# Fitting a nanobody to a protein phosphatase

The target is a protein phosphatase from Alphaproteobacteria.

Target sequence: MDPFKVFEVAIGPGLLGMSRLPGLEGNFLTDIEVILDWNPTTIISLTEKKEMKVLGSRNFISNVTNEKISWLHFPIKDFGIVEKQQEVFWELISKNIRQQIDGGGRILIHCRGGCGRTGMIVLRVMIEFGEDPDKALKRLRKIRPCAVETKPQETWARSFCASEIEK

Starting nanobody, numbered sequentially rather than by an antibody scheme: EVQLVESGGGVVQPGGSLRLSCAASGFILSRADMSWVRQAPGKGPEWVSWIIGIDGQIFYADSVKGRFTISRDNSKNTLYLQMNSLRPEDTALYYCATDASFDPDEDSSSQGTLVTVSS

A model of the two together, with the target as the first chain:
Amino acid sequence: MDPFKVFEVAIGPGLLGMSRLPGLEGNFLTDIEVILDWNPTTIISLTEKKEMKVLGSRNFISNVTNEKISWLHFPIKDFGIVEKQQEVFWELISKNIRQQIDGGGRILIHCRGGCGRTGMIVLRVMIEFGEDPDKALKRLRKIRPCAVETKPQETWARSFCASEIEK
Amino acid sequence: EVQLVESGGGVVQPGGSLRLSCAASGFILSRADMSWVRQAPGKGPEWVSWIIGIDGQIFYADSVKGRFTISRDNSKNTLYLQMNSLRPEDTALYYCATDASFDPDEDSSSQGTLVTVSS
Repeated sequence: MDPFKVFEVAIGPGLLGMSRLPGLEGNFLTDIEVILDWNPTTIISLTEKKEMKVLGSRNFISNVTNEKISWLHFPIKDFGIVEKQQEVFWELISKNIRQQIDGGGRILIHCRGGCGRTGMIVLRVMIEFGEDPDKALKRLRKIRPCAVETKPQETWARSFCASEIEK
Repeated sequence: EVQLVESGGGVVQPGGSLRLSCAASGFILSRADMSWVRQAPGKGPEWVSWIIGIDGQIFYADSVKGRFTISRDNSKNTLYLQMNSLRPEDTALYYCATDASFDPDEDSSSQGTLVTVSS
């Protein structure tokens, strides 16, 4: 039974945090306090609405949004990748993430286990910021050993092309 | 406790205009990303517009660019969709959502406001 914690990944002037879904073991408010103590400016939830049924997206959004903290919900199927129909949303979100990181932002990203979907998105952002893909994956897995659970997730994260970053 | 209530739909002739509203309660609307999604009869959901809560950046589907405008009034915790130059193919059930993706089977189609563009 591992303690709930935020795994921190430094990117440029900002920080990404990785965690599992708060409240999986019945300690929702305690888990939320751990996230809030990390001082995120944005929380990005990658869990599908069905995965959040016990907690409800209402409980999440009402407990995490305030004058200083924003919530973004970008659901990805468990063990899945960003689907083709979701790619326009990813382009918008990744631009927002990069802008926040450039401003020294602290972005908490979670899925259910904080490994597969979260690792995929964090790896993609590391690569988008210019880190060599092989070095990025090694660094990420030193911080969170379970990061990136499937080959398709790794392939999707590595498929980034610098020309896709538009201003 | 968290609620989204859509309104402003109706029947309009082609070329007409409507303004949809989405009143939010239980959270700070400007701190979450918000979208308008529509579902035409017999079709799957189609993303229409999205506003990112943090920086207010706005995006539209190609099919509505230049005709539709998303906005929000933070003092009223309300999201809007101004729809101009309406076409018969804009006929759909419109609803607002707090997620940035297509999840066709969840709460995204539970209520909404009906827009009918009749010719």

Every structure and outcome here is a computed prediction, with nothing measured in the lab.

## Step 1: Phe102→Pro

After Phe102→Pro, the binder is predicted to roughly match the affinity of the starting design, which remains the reference. Neither residue touches the target consistently, and new contacts elsewhere, with target Ile61, Glu67 and Lys95, bring no clear benefit.

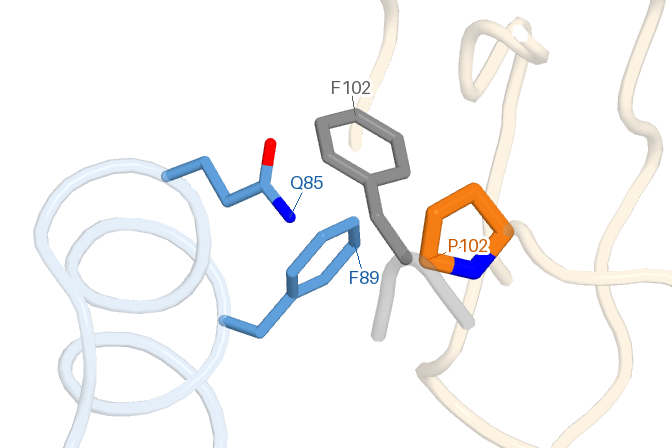
Phe102→Pro, with the old side chain in gray, the new one in orange, and target Gln85 and Phe89 in blue. Here and below, any dashes link polar atoms that lie close in one sampled model; the text follows the consensus of the predictions, so the two can differ.

## Step 2: Asp33→Ser

With Asp33→Ser, the modelled binder appears to bind more tightly, and it becomes the reference. Both residues form a backbone hydrogen bond with target Trp71 and rest against Leu72. Serine also bonds to the backbone of target His73 in this model. A small, neutral side chain may be easier to bury beside a leucine than a charged one.

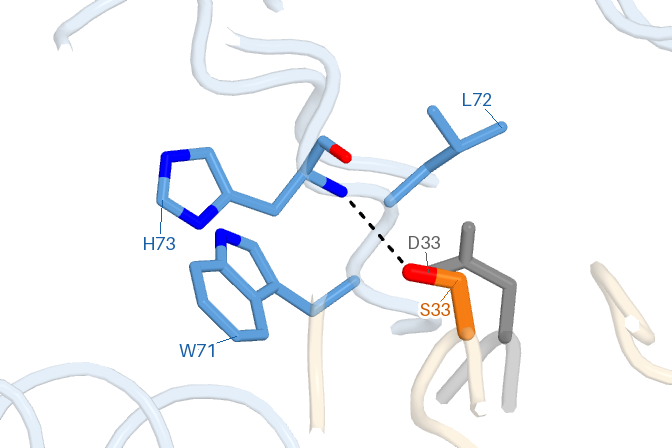
Asp33→Ser beside target Trp71, Leu72 and His73.

## Step 3: Ile52→Leu/Phe59→Leu/Ala100→Leu/Asp103→Glu

With these replacements, predicted affinity rises, and all four join the reference. Leu52 keeps target Asn96 and trades Leu92 and Ile93 for Leu72. Leu59 covers target Val88, Phe89 and Leu92, as phenylalanine did.

Where Ala100 only grazed target His73, Leu100 lies against Phe74 and Phe89. Glu103 turns a faint contact with target Lys49 into a hydrogen bond from its own backbone. Burying more nonpolar surface plausibly helps, but no single replacement can take the credit.

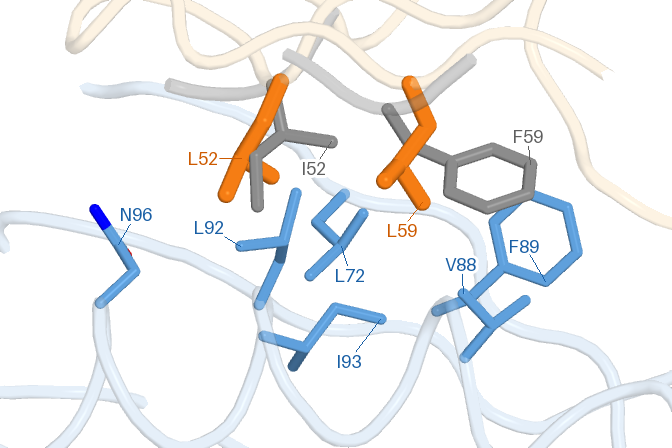
Ile52→Leu/Phe59→Leu with target Leu72, Val88, Phe89, Leu92, Ile93 and Asn96.

## Step 4: Ile54→Val

Once Ile54→Val is in the sequence, computed affinity is essentially unchanged, so the reference keeps isoleucine. Either residue merely brushes target Ser70, leaving little to lose by trimming a carbon.

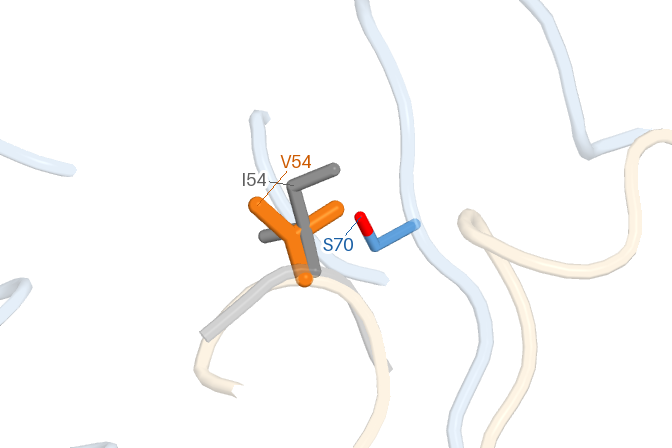
Ile54→Val near target Ser70.

## Step 5: Trp50→Tyr/Leu59→Val/Asp99→Ser/Glu103→Arg

After these replacements, the binder shows a predicted loss in affinity, and the reference stands. Trp50 spanned target Phe89, Leu92 and Ile93, whereas tyrosine reaches only Phe89. The shorter Val59 lets go of target Val88.

Ser99 hydrogen-bonds to target His73 but gives up aspartate's salt bridge to Lys49, and Arg103 loses the bond to that same lysine. Thinner hydrophobic cover and poorer charge pairing could both contribute.

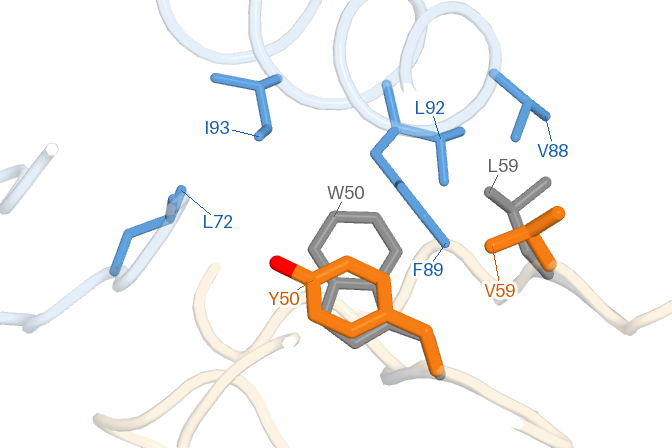
Trp50→Tyr/Leu59→Val with target Leu72, Val88, Phe89, Leu92 and Ile93.

## Step 6: Phe27→Glu/Arg31→Tyr/Leu59→Trp/Phe102→Tyr

With this set, the modelled binder appears to bind far less tightly, and nothing is carried forward. Glu27 abandons phenylalanine's hydrophobic contact with target Ile61. Tyr31 retains the backbone pairing with target Trp71 but lacks arginine's hydrogen bonds to the backbone of Asn66 and Glu67.

Trp59 keeps leucine's partners, while position 102 shifts from target Phe89, which it touches in this reference, to Gln85. The losses at 27 and 31 are likely causes, though neither is tested alone.

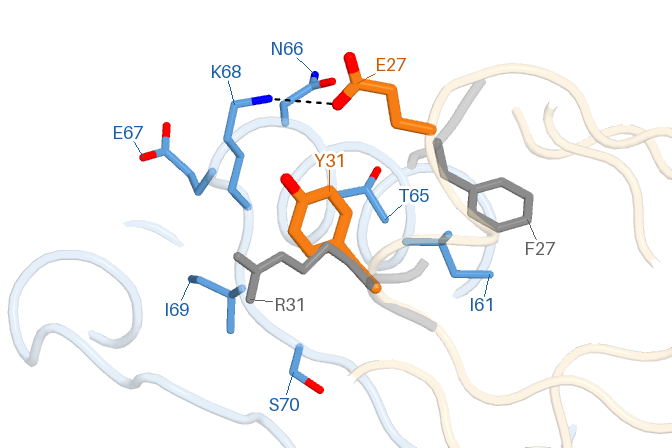
Phe27→Glu/Arg31→Tyr with target Ile61 and the stretch from Thr65 to Ser70.

## Step 7: Trp50→Tyr/Leu52→Phe/Asp55→Gln/Ser108→Tyr

With these replacements, predicted affinity falls, leaving the reference in place. Tyr50 again misses target Ile93, Gln55 drops the hydrogen bond to target Asn96, and Phe52 meets the same partners as leucine.

Tyr108 reaches target Lys49, Lys53, Trp71 and His73, where serine only skimmed Arg58, and new salt bridges form nearby. These additions apparently cannot offset the losses.

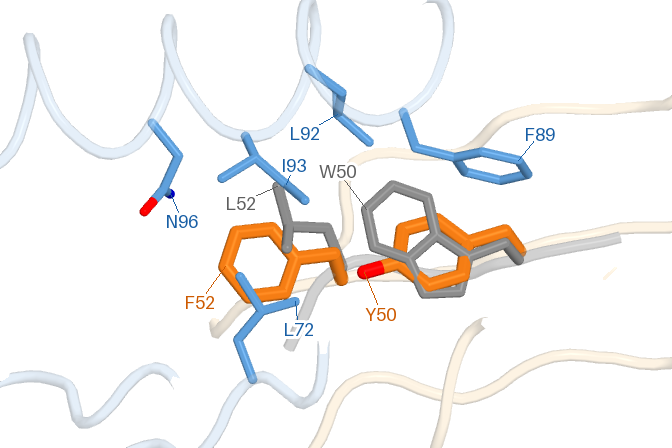
Trp50→Tyr/Leu52→Phe with target Leu72, Phe89, Leu92, Ile93 and Asn96.

## Step 8: Ile28→Thr

Once Ile28→Thr is in place, expected affinity is about the same, and the reference stays. Isoleucine leaned on target Asn66. Threonine hydrogen-bonds to it and, through its backbone, to target Thr65. Binder Arg31 meanwhile loses its bond to target Ser70, so the changes may cancel.

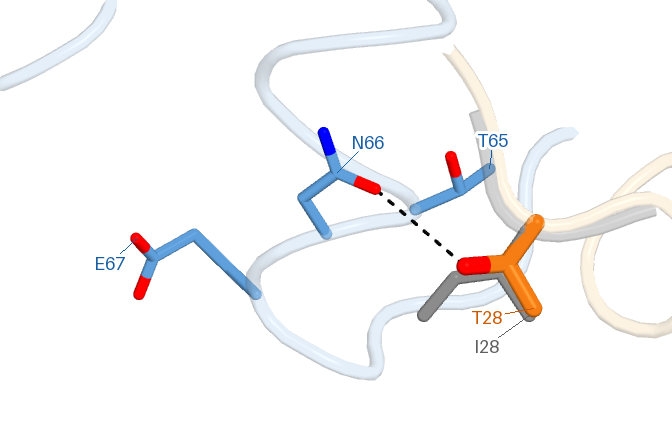
Ile28→Thr beside target Thr65, Asn66 and Glu67.

## Step 9: Ser33→Asp/Leu59→Phe/Leu100→Ala/Phe102→Pro

After these replacements, the binder shows a large predicted loss in affinity, and the set is dropped. Asp33 touches target Leu72 and bonds to the His73 backbone, but loses serine's backbone pairing with Trp71. Phe59 leaves target Leu92, and Pro102 leaves target Phe89.

Ala100 still meets target Phe74 and Phe89 and adds a backbone bond to His73, although it offers less surface to bury. Disturbed strand pairing and looser hydrophobic packing may together explain the drop.

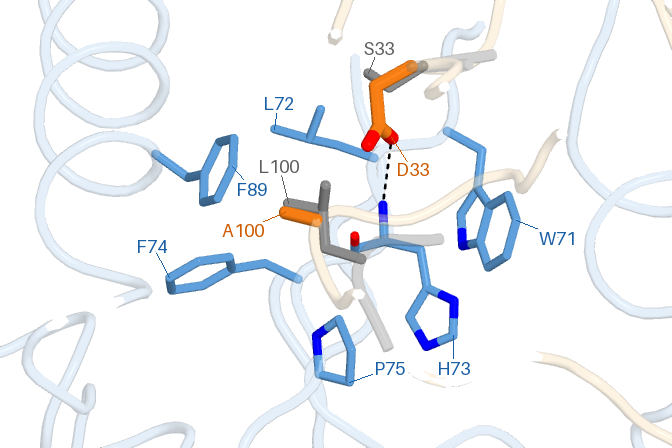
Ser33→Asp/Leu100→Ala with target Trp71 through Pro75 and Phe89.

## Step 10: Leu59→Asp

With Leu59→Asp, the binder is predicted to bind less tightly, so leucine stays. It nestled against target Val88, Phe89 and Leu92, while aspartate scarcely reaches Val88. This replacement isolates the position, and it suggests that a short, charged side chain is a poor match for this greasy helix face.

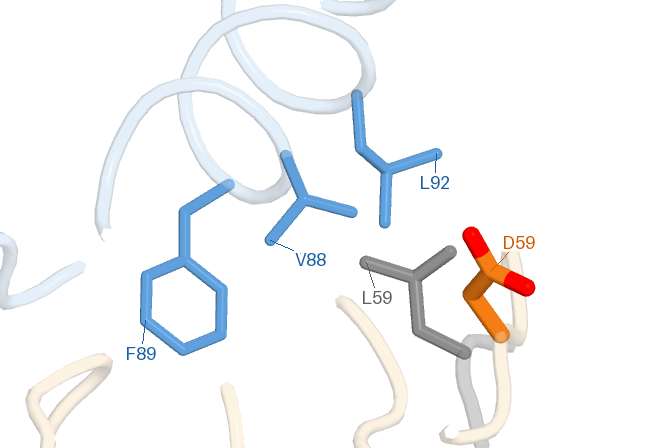
Leu59→Asp facing target Val88, Phe89 and Leu92.

## Step 11: Glu106→Asp

With Glu106→Asp, computed affinity stays about where it was, as does the reference. Glutamate had no lasting partner, and aspartate forms a salt bridge with target Lys53. Such pairs often earn little when water competes for both charges, which may be the case here.

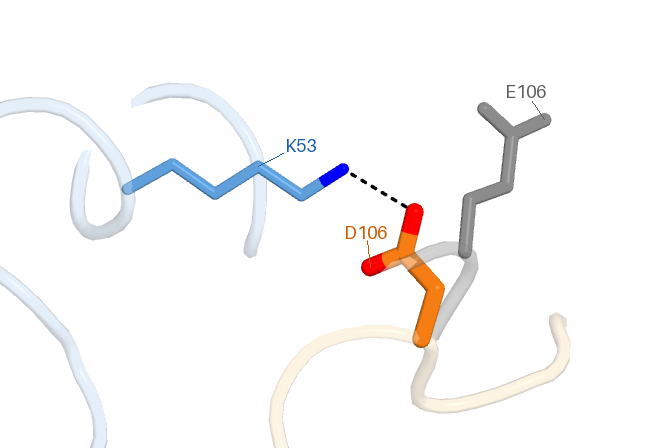
Glu106→Asp near target Lys53.

## Step 12: Asp55→Gly/Gln57→Asp/Leu59→Phe/Leu100→Ala

Once these replacements are in, predicted affinity is lower, and none is kept. Gly55 loses the hydrogen bond to target Asn96, and Asp57 makes only glancing contacts where glutamine rested on target Leu92.

Phe59 slips off target Phe89, and Ala100 gives up target Phe74 despite gaining a backbone bond to His73. Step 9 removes the same two leucines, which hints at their value without isolating it.

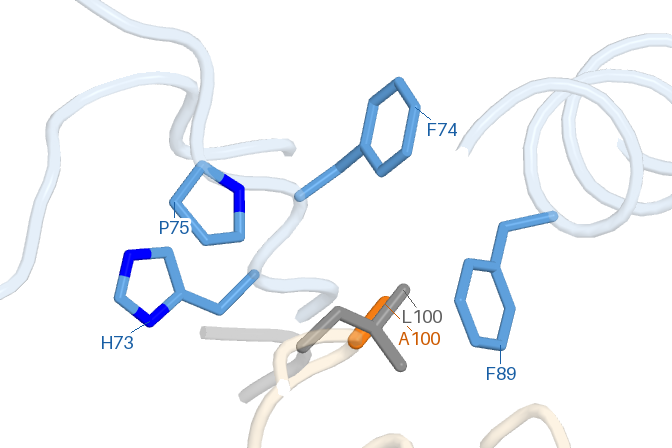
Leu100→Ala with target His73, Phe74, Pro75 and Phe89.

## Step 13: Ala32→Glu/Ser33→Ile/Gln57→Met/Thr98→Tyr

After these replacements, the binder is expected to lose a great deal of affinity, and the reference holds. Ile33 touches target Leu72 and Ile93 but forfeits the backbone pairing with Trp71. Met57 moves from target Leu92 to Lys95.

Glu32 and Tyr98 keep target Ile61 and add Trp71, while binder Arg31 loses target Thr65 and bonds to Ser70 through its backbone instead. The extra bulk may crowd a spot where the chains need to lie close.

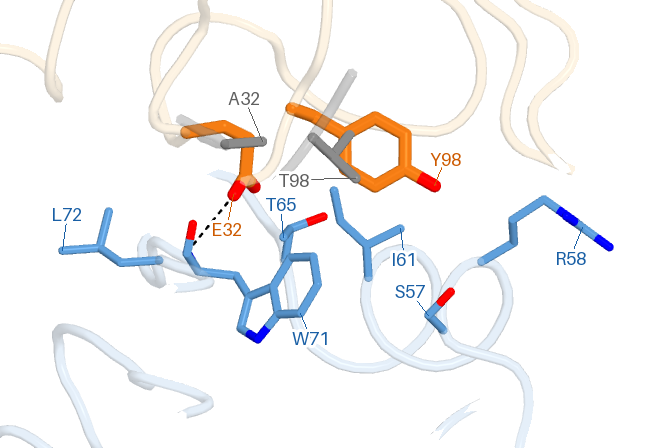
Ala32→Glu/Thr98→Tyr with target Arg58, Ile61, Thr65, Trp71 and Leu72.

## Step 14: Ser30→Gly

With Ser30→Gly, the modelled binder appears to bind about as tightly, and the reference keeps serine. Neither residue engages the target steadily, which probably explains the tolerance.

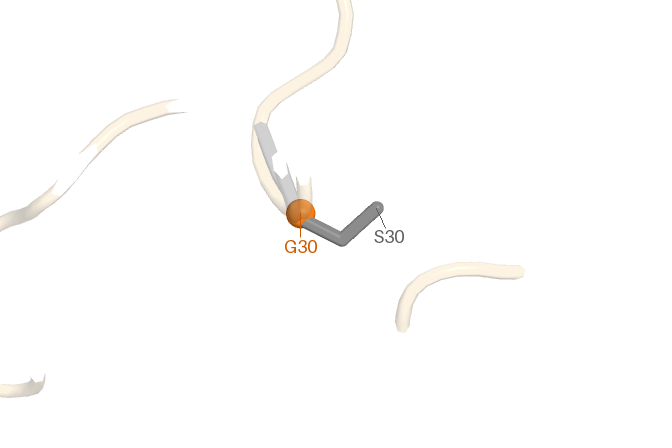
Ser30→Gly, with no target residue close enough to draw.

## Step 15: Leu52→Trp

With Leu52→Trp, predicted affinity stays roughly level, and leucine remains. Tryptophan keeps target Leu72 and Asn96, adds Thr42, Ser70 and Trp71, and hydrogen-bonds to Asn96. However, binder Asp55 loses its own bond to that asparagine, and binder Gln57 leaves target Leu92. The large ring may gain only what its neighbors give up.

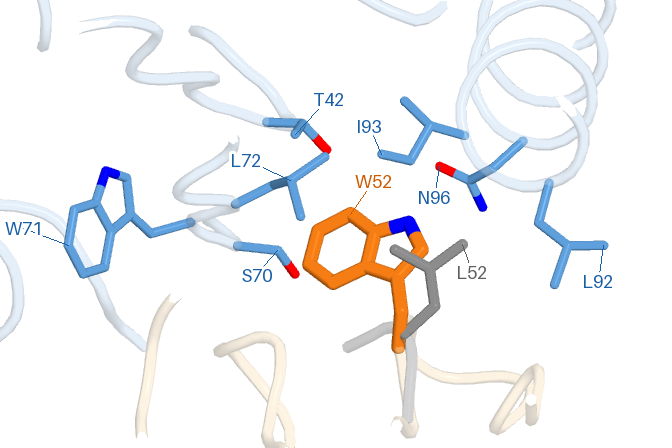
Leu52→Trp among target Thr42, Ser70, Trp71, Leu72, Leu92, Ile93 and Asn96.

## The resulting design: Asp33→Ser/Ile52→Leu/Phe59→Leu/Ala100→Leu/Asp103→Glu

The best design overall is the reference from step 3, predicted to bind far better than the starting nanobody.

Final sequence: EVQLVESGGGVVQPGGSLRLSCAASGFILSRASMSWVRQAPGKGPEWVSWILGIDGQILYADSVKGRFTISRDNSKNTLYLQMNSLRPEDTALYYCATDLSFEPDEDSSSQGTLVTVSS

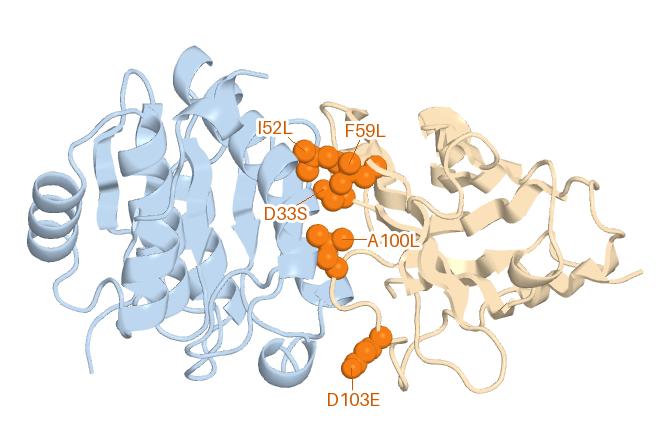
The whole final complex, with the target in pale blue, the binder in pale orange, and side chains that differ from the start as orange spheres.

## What this target wants

The predictions favor hydrophobic cover for target Val88, Phe89, Leu92 and Ile93 and nearby Phe74, supplied by binder Trp47, Trp50, Leu59, Leu100 and Phe102. The evidence is most direct at 59, where aspartate alone lowers predicted affinity. Position 52 accepts either leucine or tryptophan.

They also favor a close backbone approach to target Trp71, with a small, neutral serine at binder position 33. Grouped replacements suggest keeping the binder's nonpolar Phe27 on target Ile61, Arg31 donating hydrogen bonds to the target loop at Asn66 and Glu67, Asp55 bonded to target Asn96, and Asp99 paired with target Lys49.

The models argue against putting charge on the hydrophobic patches and, less directly, against shrinking binder positions 50 and 100 or adding bulk at 32, 33 and 98 together. Extra hydrogen bonds and salt bridges at the margins bring no clear predicted gain.